Designing a minibinder for a DUF1871 domain-containing protein

The target, a DUF1871 domain-containing protein from unclassified Eubacteriales: MNNVKIIINEWDPIGVISYAPENTYDQEIKIVCKYLKDVSSTEQLAERIYETFVKQFGTNIFNKKSEECLSVASKIMSTIKM

The starting binder, a helical protein of 84 residues: PDLLEEVFEILEDIRGEVSEEDYRFGLRKLEEIRNSNMSRERRIMFAVAQLGKIIDELKPGLKNPEEEKKKWKKLLEKFKEENQ

The target's site includes a loop carrying Ile14, Val16 and Tyr19, a helix carrying Thr24, Gln27 and Glu28, and a patch from Phe57 to Ile61. The binder meets it mainly with its third helix. All structures and binding verdicts here are predictions from modelling, not measurements. Swaps are made in the binder, and each candidate is built on and compared with the running best, initially the starting sequence.

1. What comes of tryptophan in place of Glu32, phenylalanine in place of Lys53 and histidine in place of Asp56? The modelled interaction gets weaker, so the starting design stays. Trp32 gains contact with target Asn60 and Ile61, but Lys53's hydrogen bond to the target's Gly15 backbone and Asp56's to target Tyr19 disappear. Their replacements still touch Tyr19, which apparently does not compensate.

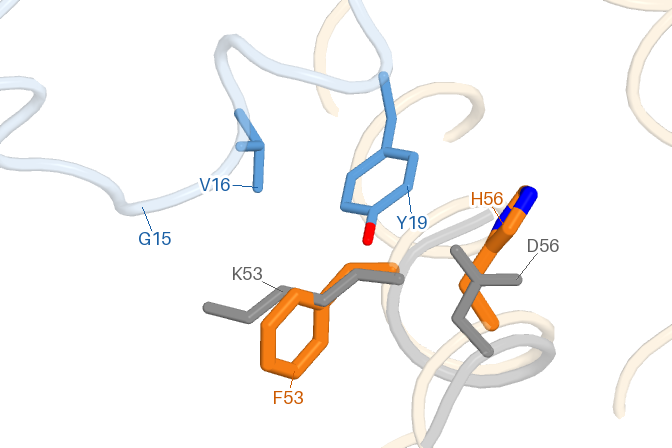
Phe53 and His56 near target Gly15, Val16 and Tyr19, with old side chains gray, new ones orange and target residues blue. In every panel, a dashed line is a polar contact in that particular model; only those that persist from model to model count as bonds in the text.

2. How does the binder fare with threonine in place of Met45, serine in place of Gly52 and phenylalanine in place of Leu76? This is computed to be highly unfavorable. The short threonine hardly reaches target Pro21 and Thr24, which methionine covers, although Phe76 meets Pro21. Ser52 presses against target Tyr19 while binder Trp72 loses that ring, suggesting crowding.

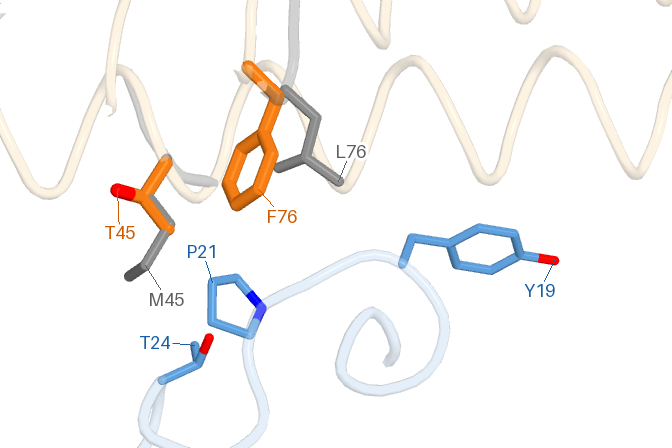
Thr45 and Phe76 with target Tyr19, Pro21 and Thr24.

3. What about asparagine in place of Glu32 and threonine in place of Ile44? The pair is predicted to stabilize the complex and becomes the running best. Glutamate only grazes target Asn60 and Ile61, whereas the shorter, neutral asparagine settles against Asn60. Position 44 makes no lasting target contact, so Asn32 is the likelier cause, though it is not tested alone.

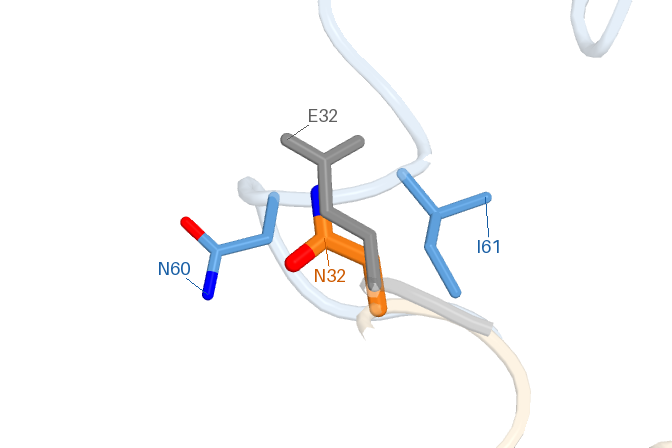
Asn32 beside target Asn60 and Ile61.

4. What follows from leucine in place of Arg42 and glutamine in place of Met45? The modelled interaction gets much weaker. Arginine forms a salt bridge with target Glu28 and a hydrogen bond to the target's Thr24 backbone, and leucine can form neither. Gln45 hydrogen-bonds to Thr24 but gives up methionine's nonpolar contact with target Pro21.

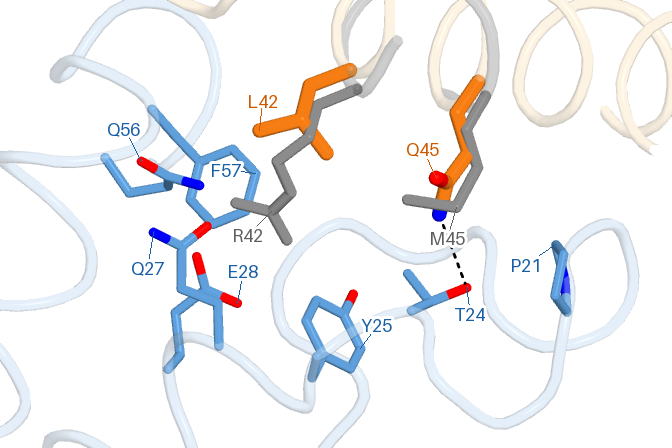
Leu42 and Gln45 facing target Pro21, Thr24, Gln27 and Glu28.

5. How do isoleucine in place of Met45, serine in place of Lys53 and asparagine in place of Lys69 compare? They are about level by the score and are not kept. Ile45 retains target Pro21 but loses Thr24, and Ser53 drops the bond to target Gly15. New contacts may offset this: binder Asn32 bonds to the target's Asn60 backbone, and binder Gln50 meets target Val16.

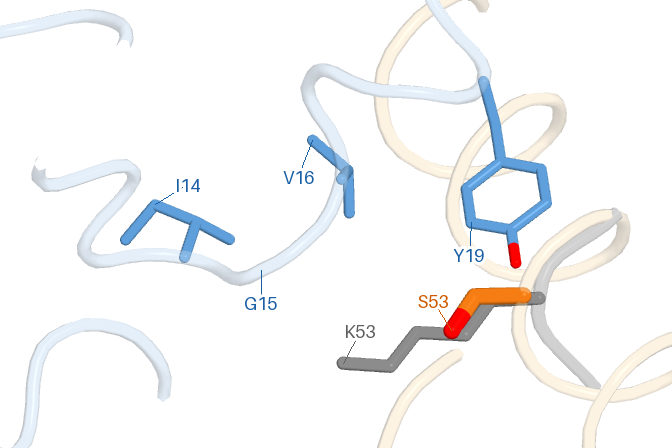
Ser53 near target Gly15, Val16 and Tyr19.

6. What happens with proline in place of Asn37, leucine in place of Met38 and tryptophan in place of Phe79? This candidate is superior by the score and takes over as the running best. Unlike asparagine, Pro37 lies against target Phe57 and Gly58, while Leu38 maintains the Phe57 contact and Trp79 skims target Pro21. Binder Ile33 and Gln50 also reach target Ile61 and Val16, respectively, and binder Arg42 bonds to target Gln27. The broader interface may explain the gain.

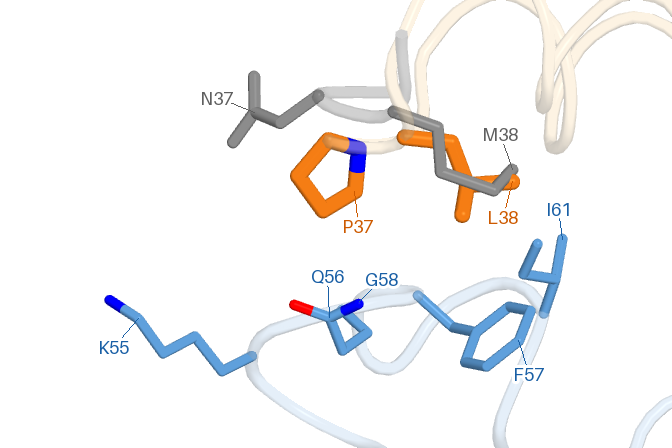
Pro37 and Leu38 beside target Phe57, Gly58 and Ile61.

7. Do valine in place of Ile10, lysine in place of Leu76 and glutamate in place of Lys80 make a difference? The computed effect is roughly neutral, and the running best stands. Position 10 has no steady target contact. The other swaps lose only glancing contacts with target Pro21, which binder Trp79 now meets more fully.

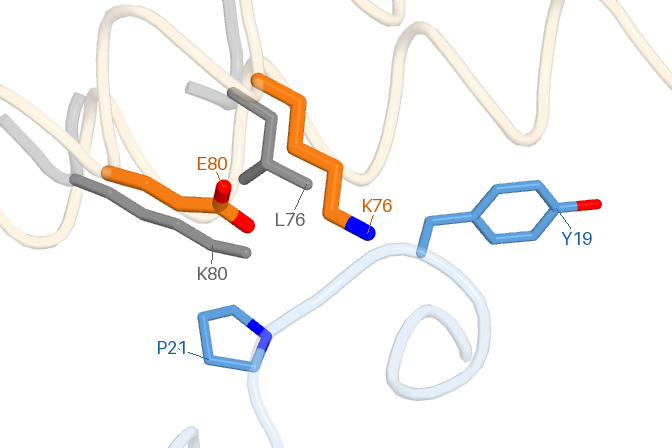
Lys76 and Glu80 with target Tyr19 and Pro21.

8. And glutamine in place of both Asp22 and Arg43? The modelled interaction is essentially unchanged, so neither is kept. These positions do not engage the target before or after, and removing the two opposite charges seems to matter little.

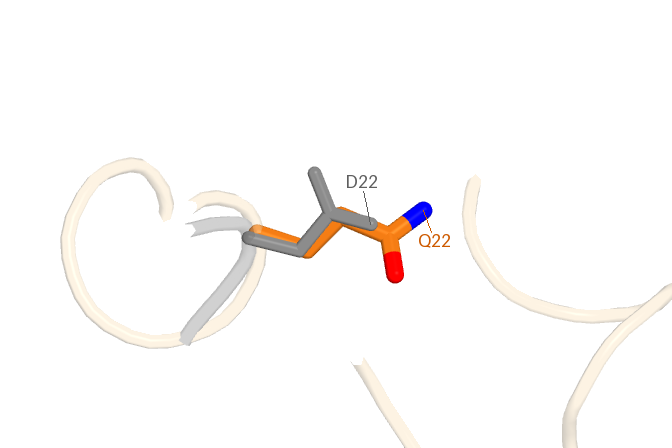
Gln22, with no target residue close enough to draw.

9. What does arginine in place of both Gly52 and Lys53 do? It is predicted to destabilize the complex greatly. Arg53 bonds to the target backbone at Ile14 as well as Gly15, and Arg52 leans on target Tyr19. Yet binder Ala49, Gln50 and Asp56 lose their packing against target Ala20, Val16 and Tyr19, respectively. The added bulk may keep the helix from seating closely.

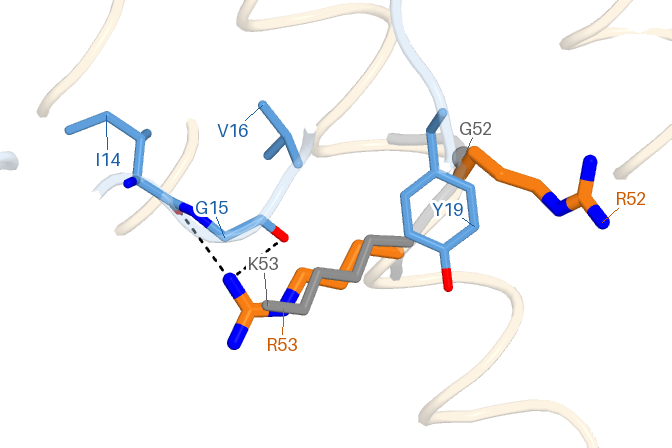
Arg52 and Arg53 near target Ile14, Gly15, Val16 and Tyr19.

10. What results from asparagine in place of Pro37, methionine in place of Leu38 and leucine in place of Lys80? The candidate is comparable by the score, and the running best holds. Restoring the original loop removes proline's contacts and binder Ile33's contact with target Ile61, while Met38 still meets target Phe57. Leu80, like lysine, only brushes target Pro21. The contacts do not explain the tie, which cautions against crediting candidate 6's gain to proline alone.

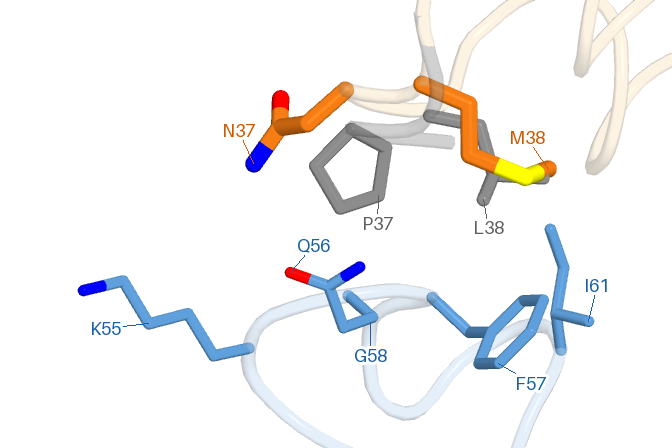
Asn37 and Met38 beside target Phe57, Gly58 and Ile61.

11. Where do glutamine in place of Asn32, serine in place of Leu38 and leucine in place of Gly52 lead? The combination is computed to be very unfavorable. Gln32 keeps contact with target Asn60, but Ser38 trades nonpolar contact with target Phe57 for a bond to the target's Gln56 backbone. Leu52 meets target Tyr19, and binder Trp72 again loses it. Either change could be costly.

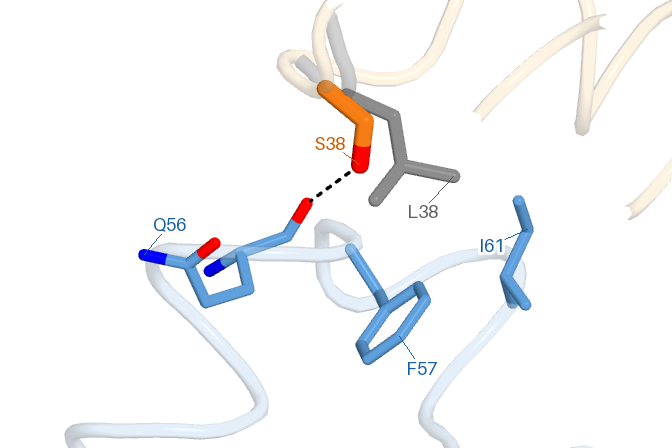
Ser38 near target Gln56, Phe57 and Ile61.

12. What of histidine in place of Asn32, lysine in place of Ile33 and tyrosine in place of Arg42? This candidate is far inferior by the score. The model finds no reliable arrangement for the complex, so new contacts cannot be read. Tyrosine cannot reproduce arginine's salt bridge to target Glu28, and lysine puts a charge where isoleucine meets target Ile61, but these explanations remain guesses.

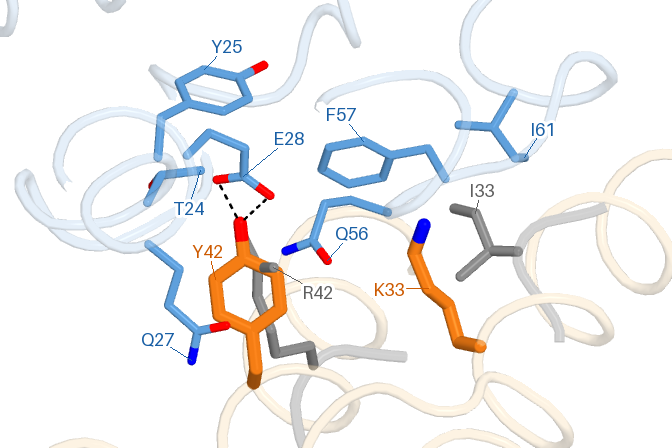
Tyr42 and Lys33 with target Thr24, Gln27, Glu28 and Ile61.

13. How does the complex respond to glutamine in place of Asn32, arginine in place of Phe46 and lysine in place of Leu76? The modelled interaction weakens sharply. Phe46 nestles among target Ile14, Val16, Thr24, Tyr25 and Phe57. Arginine keeps Phe57 and bonds to Glu28 and the Thr24 backbone, but abandons most of this hydrophobic pocket. The binder shifts, and its Pro37 and Leu38 leave Phe57. Losing the aromatic anchor is the likeliest cause.

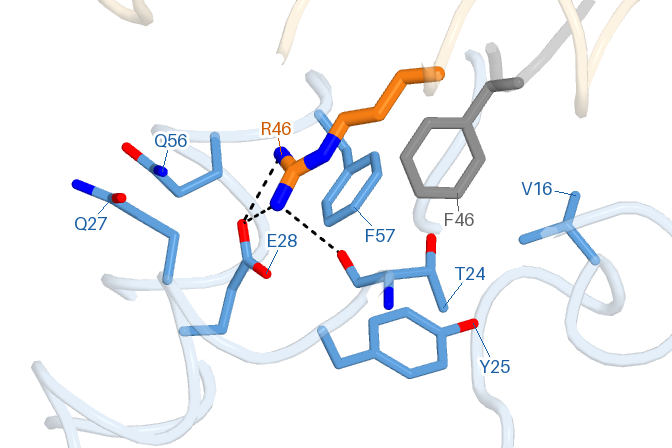
Arg46 among target Val16, Thr24, Tyr25, Glu28 and Phe57.

14. What is the effect of alanine in place of Pro37, leucine in place of Gly52 and histidine in place of Trp72? They are predicted to destabilize the complex severely. Ala37 loses target Phe57 and Gly58, though candidate 10 tolerates a similar loss. Suspicion therefore falls around target Tyr19, where Leu52 moves in and His72 fails to preserve tryptophan's contact.

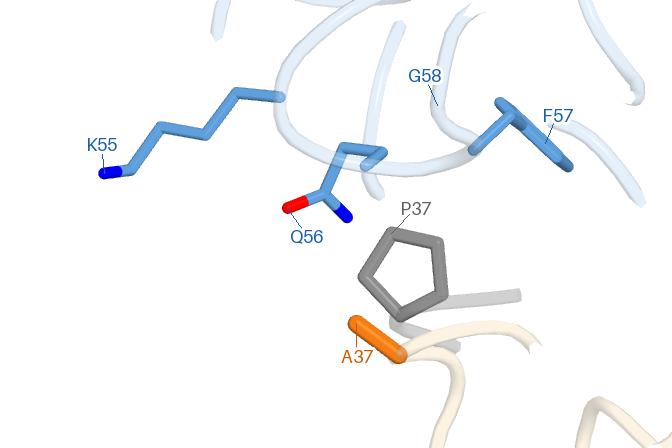
Ala37 near target Phe57 and Gly58.

15. How about methionine in place of Leu38 and lysine in place of Arg42? The pair is computed to be unfavorable. Met38 keeps target Phe57, as in candidate 10, which points toward lysine. Lys42 preserves the bonds to target Glu28 and Gln27 but loses the Thr24 backbone. Arginine's branched tip probably reaches all these partners more easily.

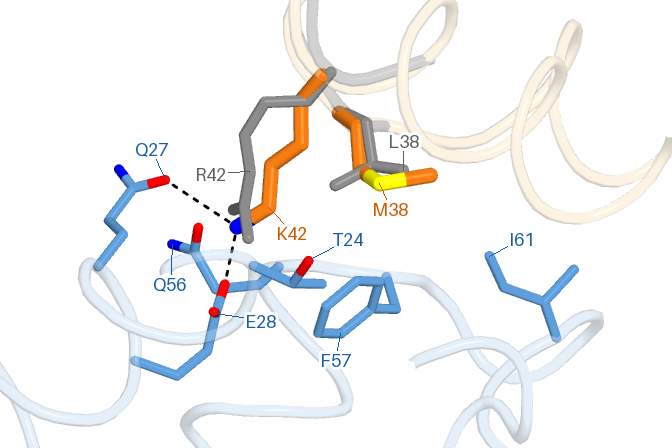
Lys42 and Met38 with target Thr24, Gln27, Glu28 and Phe57.

16. What do tyrosine in place of Phe46, phenylalanine in place of Gly52 and glutamate in place of Asp56 bring? The result is markedly inferior by the score. Tyr46 gains hydrogen bonds to target Thr24 but loses contact with target Tyr25. Phe52 meets target Tyr19, while Glu56 lacks aspartate's bond to it and binder Trp72 loses touch with it. Crowding is again plausible, but tyrosine's own effect cannot be separated.

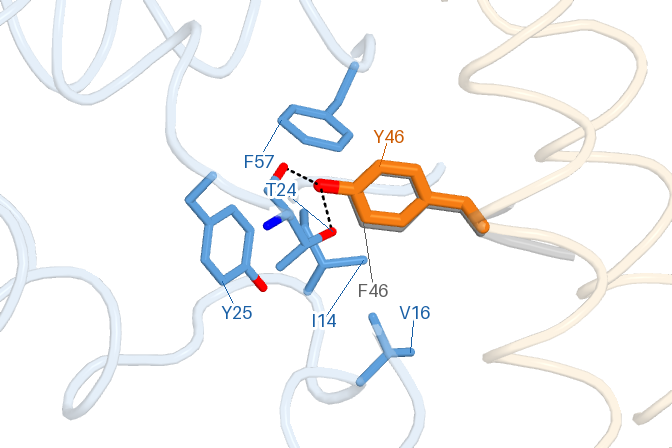
Tyr46 among target Ile14, Val16, Thr24, Tyr25 and Phe57.

17. Does anything change with alanine in place of Gly26 and arginine in place of Lys70? Predicted stability stays about the same, and the swaps are not kept. Alanine generally suits a helix better than glycine, but neither position holds a contact with the target.

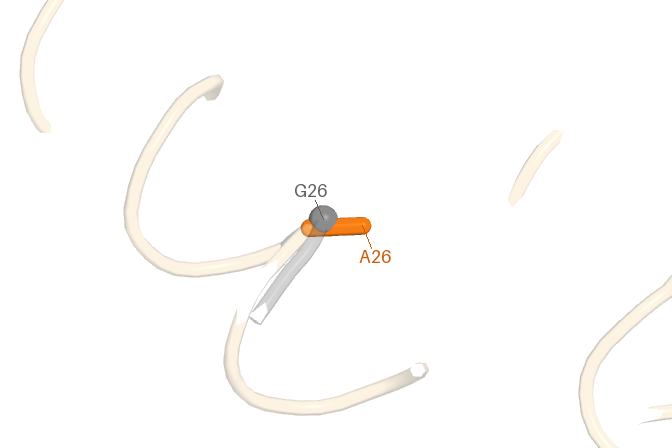
Ala26, with no target residue near enough to show.

The overall best is candidate 6, which is predicted to bind better than the start and has a confidently modelled interface. It carries Asn32, Pro37, Leu38, Thr44 and Trp79: PDLLEEVFEILEDIRGEVSEEDYRFGLRKLENIRNSPLSRERRTMFAVAQLGKIIDELKPGLKNPEEEKKKWKKLLEKWKEENQ

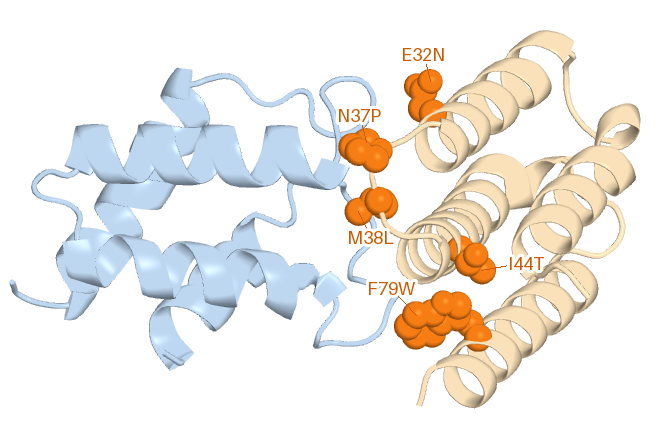
The final complex, with the target pale blue, the binder pale orange and side chains that differ from the start as orange spheres.

For this target, the predictions favor a binder with phenylalanine at 46 in the hydrophobic pocket, and arginine at 42 linking target Thr24, Gln27 and Glu28. They favor nonpolar side chains at 45 against target Pro21 and at 38 against target Phe57. Around target Tyr19, the preferred arrangement has Ala49 and Trp72 for packing, Asp56 for a hydrogen bond and glycine at 52, with Lys53 helpful but apparently replaceable. At the edge, Asn32, Ile33 and Pro37 extend the contact, though their individual value is uncertain.

The predictions argue against adding a side chain at 52: every such candidate fares much worse, albeit always with other swaps present. They also discourage replacing Arg42 or trading nonpolar contacts at 38, 45 and 46 for polar bonds.